# Substitutions in a minibinder against *Staphylococcus aureus* ClpP

The target is the ATP-dependent Clp protease proteolytic subunit (ClpP) of *Staphylococcus aureus*.

Target sequence: MNLIPTVIETTNRGERAYDIYSRLLKDRIIMLGSQIDDNVANSIVSQLLFLQAQDSEKDIYLYINSPGGSVTAGFAIYDTIQHIKPDVQTICIGMAASMGSFLLAAGAKGKRFALPNAEVMIHQPLGGAQGQATEIEIAANHILKTREKLNRILSERTGQSIEKIQKDTDRDNFLTAEEAKEYGLIDEVMVPETK

Starting binder: MIRRYKLNLKSLRKQHKELEKDFFEYLKETGDDDEEEYKKIFKKAGKEIEKFVKEYNKKVDDEV

The predicted pose of the binder on its target:
Amino acid sequence: MNLIPTVIETTNRGERAYDIYSRLLKDRIIMLGSQIDDNVANSIVSQLLFLQAQDSEKDIYLYINSPGGSVTAGFAIYDTIQHIKPDVQTICIGMAASMGSFLLAAGAKGKRFALPNAEVMIHQPLGGAQGQATEIEIAANHILKTREKLNRILSERTGQSIEKIQKDTDRDNFLTAEEAKEYGLIDEVMVPETK
Amino acid sequence: MIRRYKLNLKSLRKQHKELEKDFFEYLKETGDDDEEEYKKIFKKAGKEIEKFVKEYNKKVDDEV
């Protein structure tokens, strides 16, 4: 069960409660602040399509602080980002790992960011199988095809060769915000604006 | 067994209704009077969900 955060405020007129995500959504801000599962993906997909219906031209802001999760759920988000007309800016706050880093790189080119102390982690997908030899072969082929697809997309979005992506994702590979920029996962590290 | 990802329209309809409910509760709590405009936007978004899911799932079927 996923709980929707409720803000309870004490004001000079008493207590009131409202959904913080609705407040952010009004400003075209979507928060991916959790592990990625089907419920999270459906929520984010619904928000993306709502914002397109609201305005098909203004940018959408997707803030990411996520350890990753389900690859299939992550692809639902990825495919929706590529489908809709508005540009989606992606901003890593805290951590973007696994499918979280994949979605960070999925933002519109030139509009992918990380805060200075953010961490970005890339790795290959995980899998396992039990059963008769045929079932094991099917599961292994599926995870290998998934890895190939993820690597191809990361190569396109970073400019790194597929061979380099496969090498660099063989194990958990933690990058600083600046290293993620050099790698091509993001476009800029967001520093505080001077006045 | 072939595992293919399709978008679940029932789940997306549920999320859309929950998003709408939460958003109108927010408008009520903040005293925002744009209610009629947001009703139109949510109706449009519902239609876009139906269209997107149909088109997306057709592409998945065609790739098999």
């Amino acid at each position: 069960m996923n709980l929707i955060p409720t803000v309870i405020e004490t004001t000079n007129r008493g207590e009131r409660a409202y959904d913080i995500y609705s407040r952010l959504l009004k400003d075209r801000i979507i928060m991916l602040g959790s592990q990625i599962d089907d419920n999270v993906a459906n929520s984010i997909v619904s928000q993306l399509l709502f914002l397109q219906a609201q305005d098909s031209e203004k940018d959408i802001y997707l803030y990411i602080n996520s350890p990753g999760g389900s690859v299939t759920a992550g692809f639902a988000i990825y495919d929706t980002i590529q489908h809709i007309k508005p540009d989606v800016q992606t901003i890593c706050i805290g951590m973007a790992a696994s499918m979280g880093s994949f979605l960070l790189a999925a933002g519109a080119k030139g509009k992918r960011f990380a805060l200075p102390n953010a961490e970005v982690m890339i790795h290959q997908p995980l899998g396992g199988a039990q059963g008769q030899a045929t079932e094991i072969e099917i599961a292994a082929n599926h995870i290998l095809k998934t890895r190939e697809k993820l690597n191809r997309i990361l190569s396109e979005r970073t400019g790194q060769s597929i061979e380099k992506i496969q090498k660099d994702t063989d194990r958990d590979n933690f990058l600083t915000a600046e290293e993620a920029k050099e790698y091509g996962l993001i476009d800029e590290v967001m520093v505080p604006e001077t006045k | 067994m072939i595992r293919r990802y399709k978008l679940n329209l029932k789940s997306l309809r549920k999320q859309h209704k929950e998003l709408e409910k939460d958003f109108f509760e927010y408008l009520k709590e903040t005293g925002d009077d744009d209610e009629e405009e947001y009703k139109k936007i949510f109706k449009k978004a519902g239609k876009e969900i139906e269209k997107f899911v149909k088109e997306y799932n057709k592409k998945v079927d065609d790739e098999v």

All structures here are computed models, and the binding outcomes drawn from them are predictions rather than measurements.

## L19→M/Y26→D/Y56→R

With L19→M/Y26→D/Y56→R, the binder is predicted to bind far worse. Originally, its L19 rests against target L25, Q47 and F50, its Y26 covers target Y18, S22 and R23, and its Y56 hydrogen-bonds to target D79. The variant cannot be placed reliably, perhaps because two contacting rings give way to charges. The starting sequence remains the working design, on which further substitutions are made.

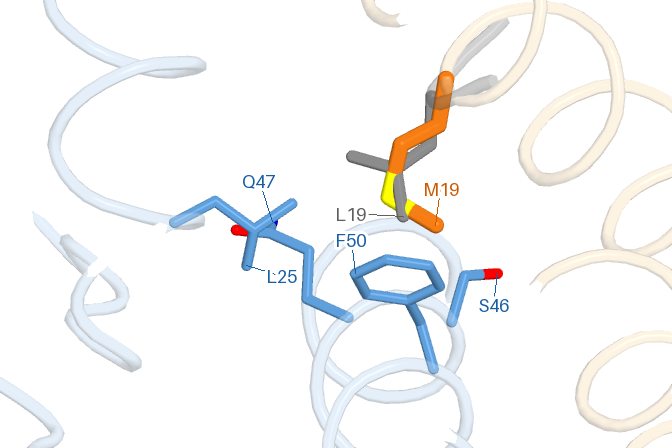
Binder L19→M, with the old side chain in gray, the new one in orange, and target L25, S46, Q47 and F50 in blue. Throughout, dashed lines are the polar contacts of just the one model drawn; the text follows the consensus of the predictions, so the two can differ.

## Y5→M/H16→F/F52→Y

By the model, Y5→M/H16→F/F52→Y makes binding slightly more likely. Binder Y52 keeps the ring's contacts with target L49, T80 and H83 and adds hydrogen bonds to the backbone and side chain of T80, as a hydroxyl allows. Binder F16 settles against target S46, which histidine only grazes, while binder M5 retains target T72. Any of them could contribute, and all are carried forward.

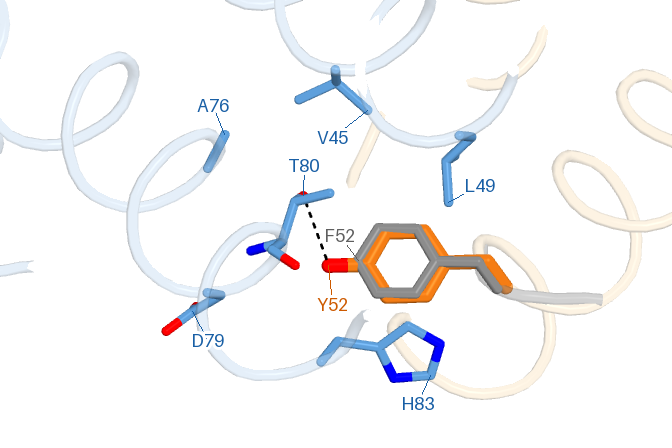
Binder F52→Y among target L49, T80 and H83.

## Q15→T/D22→N/F42→D

Predicted binding is far worse after Q15→T/D22→N/F42→D. Binder T15 still meets target N42, but binder N22 loses the backbone hydrogen bond to target S22, and binder D42 gives up target F50. Exchanging an aromatic partner of that ring for a carboxylate is a plausible cause.

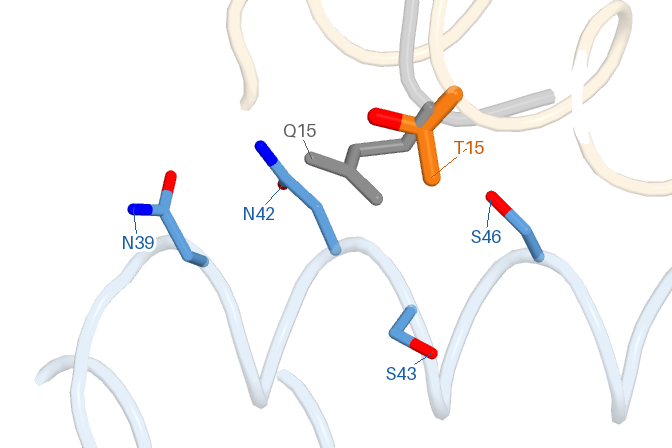
Binder Q15→T near target N39, N42, S43 and S46.

## Q15→D/D22→N/Y52→F

The Q15→D/D22→N/Y52→F design is less likely to bind than the working design, by the model. Binder D15 and N22 gain hydrogen bonds to target N42 and Y18, respectively. However, binder F52 cannot hydrogen-bond to target T80, and the salt bridge from binder R4 to target D79 disappears. These losses may outweigh the gains.

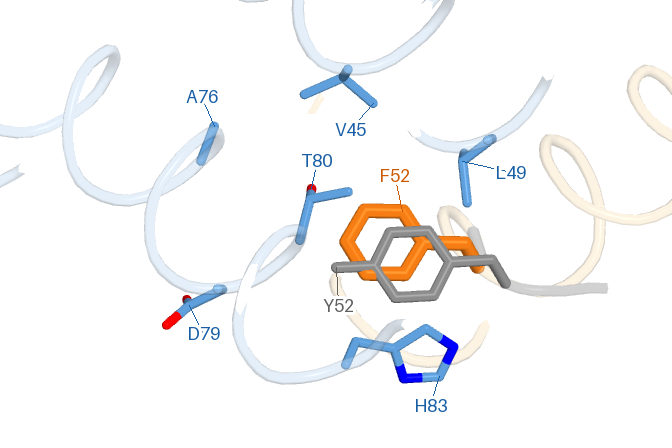
Binder Y52→F beside target L49, D79, T80 and H83.

## K44→M/E48→F/Y52→Q

Combining K44→M/E48→F/Y52→Q gives much worse predicted binding. In the working design, binder K44 and E48 flank target A53, and binder Y52 lies against target L49, T80 and H83. Glutamine can form hydrogen bonds but lacks the broad face of a ring. That may matter, although no dependable complex emerges to confirm it.

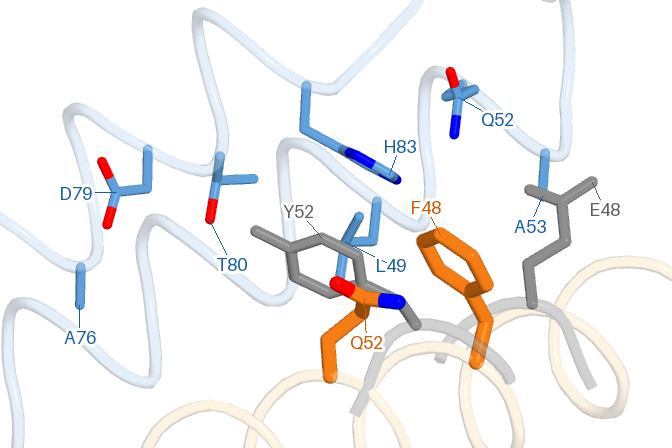
Binder E48→F/Y52→Q with target L49, Q52, A53, T80 and H83.

## I2→K/L19→Q/Y52→F

The model makes I2→K/L19→Q/Y52→F far less likely to bind. Binder K2 loses isoleucine's contact with target K149, possibly through charge repulsion. Binder Q19 keeps leucine's neighbors and hydrogen-bonds to the backbone of target Q47, but puts a polar group beside target L25. Removing the binder's Y52 hydroxyl again costs the bonds to target T80, and the salt bridge to target D79 also goes.

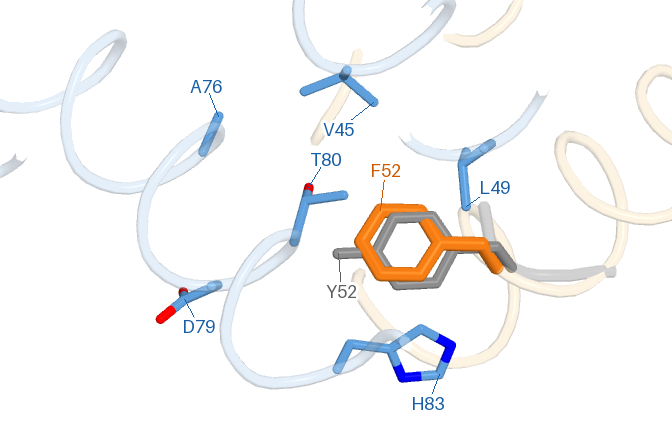
Binder Y52→F facing target V45, L49, T80 and H83.

## R4→Y/Y38→R/A45→W

R4→Y/Y38→R/A45→W is predicted to bind far worse, and its placement is uncertain. It removes the arginine that pairs with target D79 and alters binder Y38 and A45, both in contact with target F50. Arginine may suit that nonpolar ring poorly, and tryptophan may not fit in the space of an alanine.

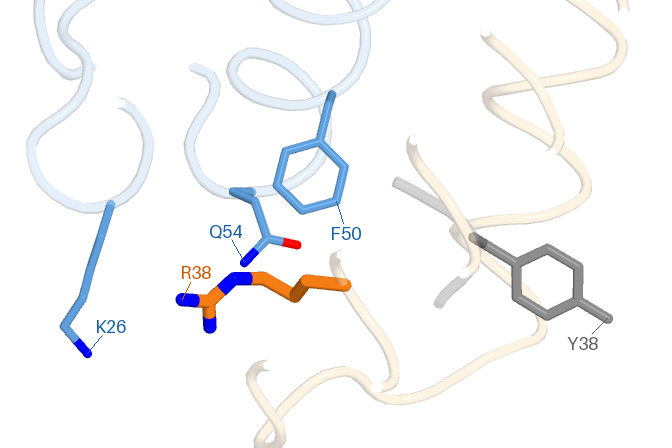
Binder Y38→R near target K26, F50 and Q54, with the old binder overlaid on the new pose.

## Y26→F/I41→T

Predicted binding is essentially unchanged by Y26→F/I41→T, which is not retained. Binder F26 covers target Y18, S22, R23 and K26 as tyrosine does, suggesting that this hydroxyl is dispensable. Binder T41, branched like isoleucine, preserves the contacts with target F50, A53 and Q54.

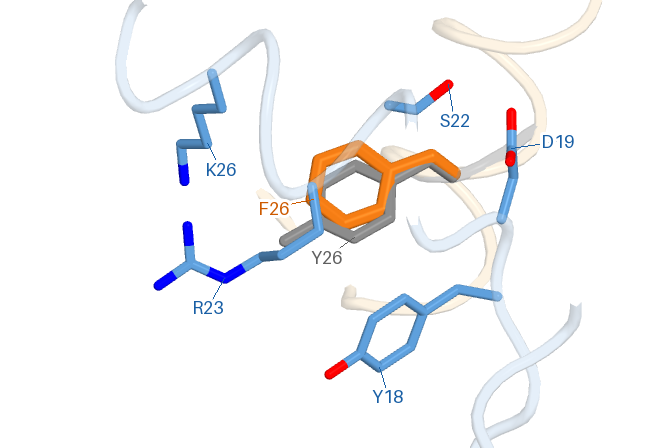
Binder Y26→F against target Y18, S22, R23 and K26.

## D22→W/E29→D/F42→G

With D22→W/E29→D/F42→G, binding becomes far less likely, by the model. Beforehand, binder D22 and E29 make backbone hydrogen bonds with target S22 and R16, respectively, and binder F42 touches target F50. The new contacts cannot be established. Glycine both removes the ring and tends to destabilize helices, making it a reasonable suspect.

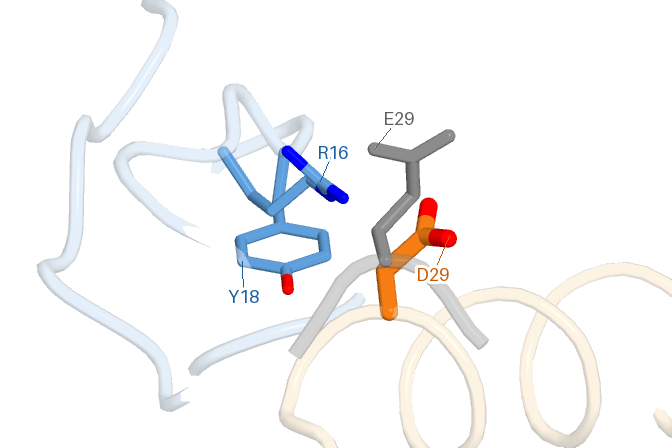
Binder E29→D beside target R16 and Y18, with the old binder superimposed on the new pose.

## F23→D/I49→F

The pair F23→D/I49→F is predicted to bind much worse and yields no trustworthy arrangement. In the working design, binder F23 lies along target S22 and K26, and binder I49 meets target L49. Aspartate might pair with the lysine but sacrifices the ring's surface, while phenylalanine could crowd the leucine. Their effects cannot be separated.

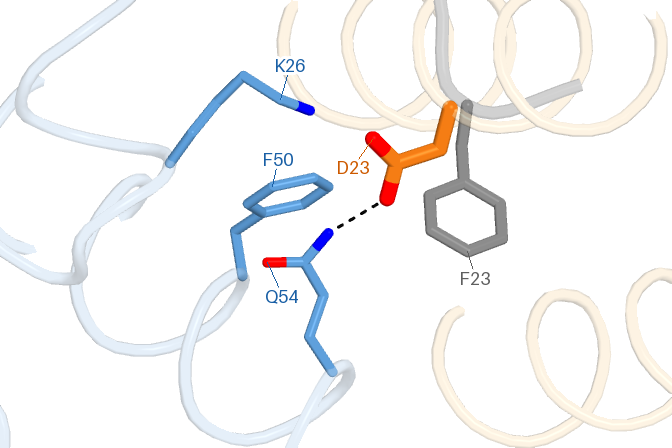
Binder F23→D near target K26, F50 and Q54, with the old binder laid over the new pose.

## M1→Q/R3→L/D34→E

The binder carrying M1→Q/R3→L/D34→E is predicted to bind better and becomes the working design. Neither R3 nor D34 of the binder has a stable target partner. Binder L3 now lies against target K145, T146 and K149, where a neutral side chain can use the lysines' hydrocarbon stems without repulsion. Binder E34 forms a salt bridge with target K26, plausibly through its longer reach. Binder position 1 stays peripheral.

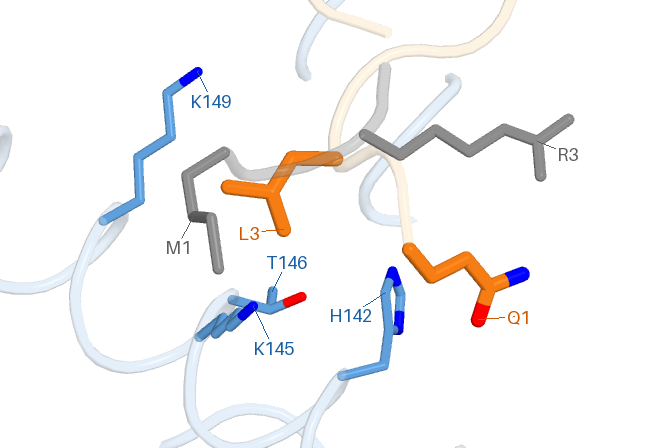
Binder M1→Q/R3→L by target H142, K145, T146 and K149, with the old binder overlaid on the new pose.

## L19→N/Y26→S/K44→W

By the model, L19→N/Y26→S/K44→W is far less likely to bind. Small polar residues replace the leucine against target L25, S46 and Q47 and the ring spanning target Y18, S22, R23 and K26. A bulky tryptophan replaces the lysine beside target A53. Lost packing is a likely explanation, though the resulting complex is too uncertain to inspect.

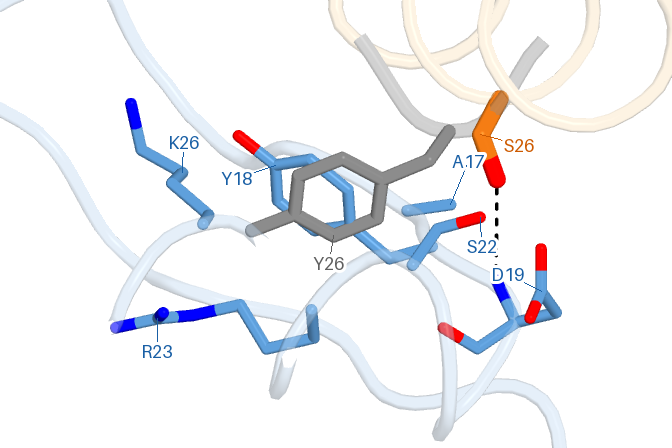
Binder Y26→S with target Y18, S22, R23 and K26.

## L7→F/Y26→F/G31→D

Predicted binding is better with L7→F/Y26→F/G31→D, and all three enter the working design. Whereas binder L7 only brushes target A76, the larger F7 engages both target V45 and A76. Binder F26 keeps tyrosine's contacts, and binder D31 has no lasting partner. The added hydrophobic contact is the most evident explanation, but it is not tested alone.

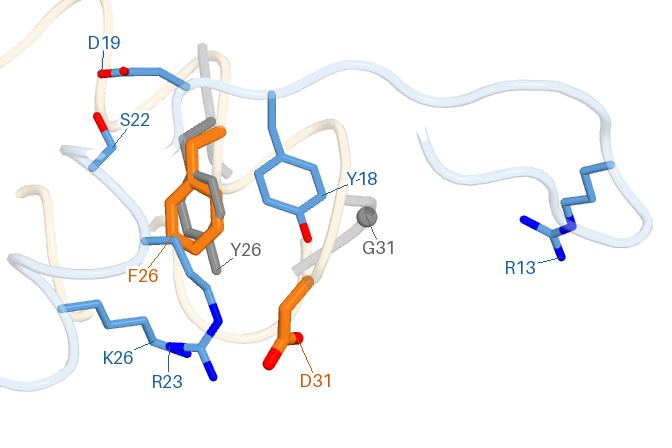
Binder Y26→F/G31→D near target R13, Y18, S22, R23 and K26.

## L19→M/D62→K

The L19→M/D62→K design is about as likely to bind, by the model, and is set aside. Binder M19 keeps target L25 and trades target Q47 for F50, while binder position 62 stays out of contact. This tolerance suggests that the earlier decline with L19→M owes more to the accompanying Y26→D/Y56→R.

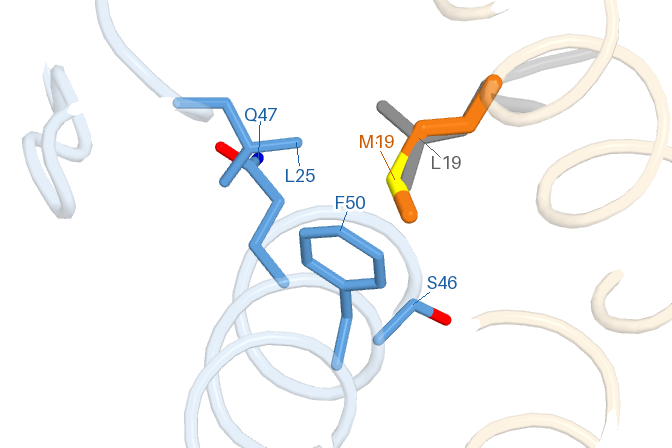
Binder L19→M among target L25, S46, Q47 and F50.

## F26→E/I41→V/F42→M

Far worse binding is predicted for F26→E/I41→V/F42→M, for which no reliable pose is found. The binder loses its ring over target Y18 and R23, and the side chains at its positions 41 and 42, both against target F50, shrink. Any attraction between glutamate and target R23 or K26 appears insufficient to compensate.

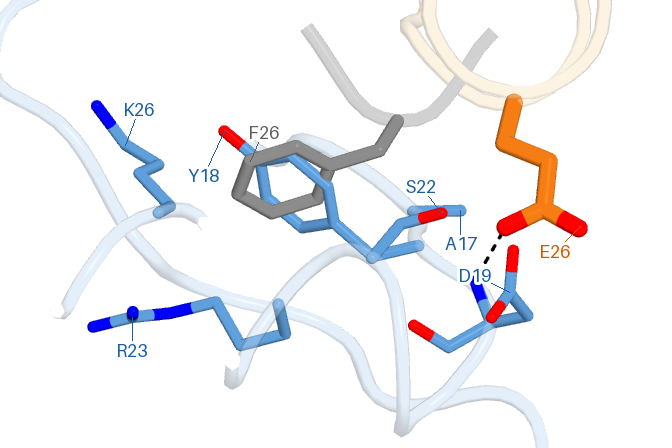
Binder F26→E beside target Y18, D19, R23 and K26.

## L12→I/D22→N/T30→N

L12→I/D22→N/T30→N leaves predicted binding about level, so the working design stands. Binder I12 retains target N42. Binder N22 removes a negative charge near target D19, touches target Y18 and makes a backbone hydrogen bond to target S22. Binder N30 and F26, however, lose contact with target Y18, so the effects may cancel.

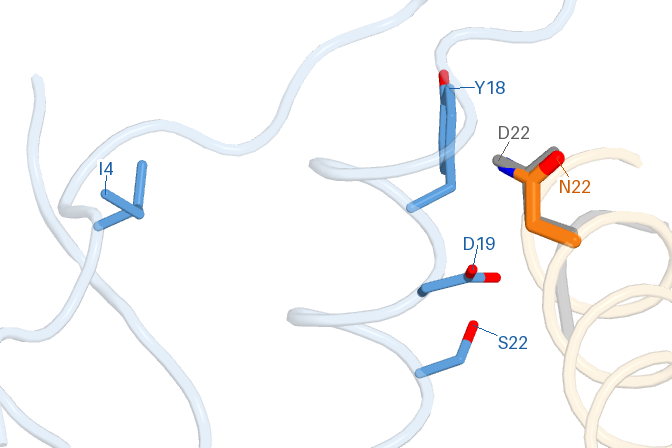
Binder D22→N with target I4, Y18, D19 and S22.

## L12→I/I41→T

The model finds L12→I/I41→T about equally likely to bind, and the pair is not adopted. Binder I12 still touches target N42, and binder T41 still meets target F50, A53 and Q54. Elsewhere, binder S11 gains a hydrogen bond to target N42 while binder F23 loses target F50, possibly an even exchange.

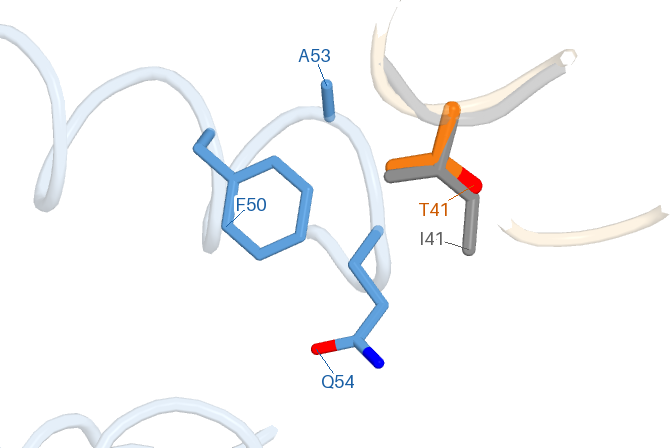
Binder I41→T against target F50, A53 and Q54.

## L3→V/I41→V/Y56→F

After L3→V/I41→V/Y56→F, the design is predicted to bind far worse. The binder's shorter V3 loses target H142 and K149, and its F56 still touches target D79 but cannot hydrogen-bond to it. Binder V41 keeps its partners, which points toward the other two substitutions without distinguishing them.

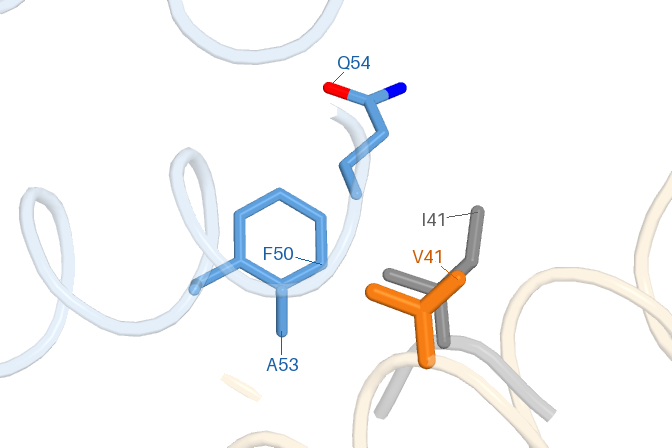
Binder I41→V beside target F50, A53 and Q54.

## I2→S/L12→I

Slightly better binding is predicted for I2→S/L12→I, and both are kept. Binder S2 preserves the backbone hydrogen bond to target H142, and binder I12 stays against target N42. Binder S11 gains a hydrogen bond to that asparagine, but it does so in the two neutral designs containing L12→I as well, so the contacts do not fully explain the gain.

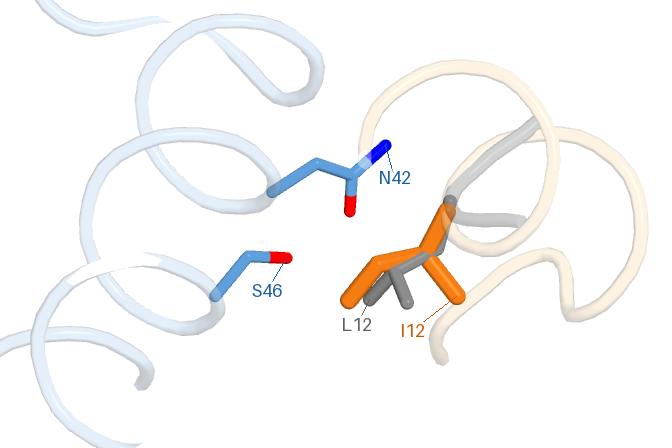
Binder L12→I near target N42 and S46.

## What the target favors in a binder

The I2→S/L12→I design is the best overall, with a confidently modeled interface and far better predicted binding than the start. In full, it carries M1→Q/I2→S/R3→L/Y5→M/L7→F/L12→I/H16→F/Y26→F/G31→D/D34→E/F52→Y.

Final binder: QSLRMKFNLKSIRKQFKELEKDFFEFLKETDDDEEEEYKKIFKKAGKEIEKYVKEYNKKVDDEV

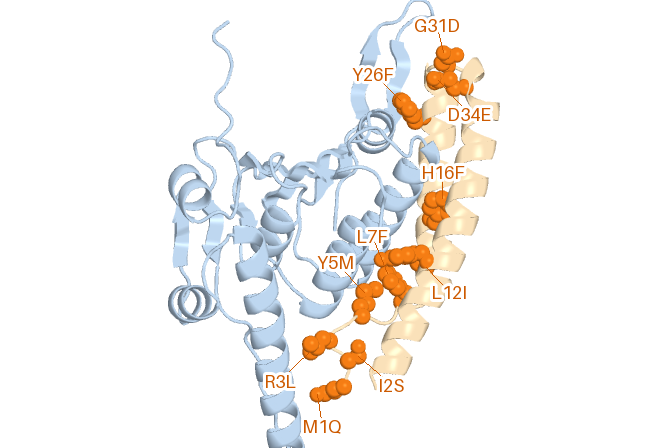
The final complex, with the target in pale blue, the binder in pale orange, and side chains that differ from the start as orange spheres.

Because substitutions always come in groups, preferences at single positions are inferences. The predictions favor a broad nonpolar face on the binder's two helices. Binder F23, Y38, I41, F42 and A45 surround target F50, and binder I49 meets target L49. Binder position 19 accepts leucine or methionine against target L25, position 41 tolerates threonine, and position 26 favors phenylalanine or tyrosine over target Y18, S22, R23 and K26.

Polar groups are favored where they have partners. These include the hydroxyls of binder Y52 and Y56 at target T80 and D79, the charges of binder R4 and E34 at target D79 and K26, and binder S11 and Q15 at target N42. In the binder's N-terminal loop, the predictions favor hydrophobic side chains with sufficient reach: L3 toward target H142, K145 and T146, M5 toward target A41 and T72, and F7 toward target V45 and A76.

The predictions disfavor designs that replace the binder's rings at 23, 26, 38, 42, 52 or 56 with charged, small or polar nonaromatic residues, or that put an amide at binder position 19. Added bulk at binder positions 44, 45 and 49 also accompanies large predicted losses. Even conservative changes warrant caution when they shorten binder L3 or remove a tyrosine hydroxyl that bonds to the target.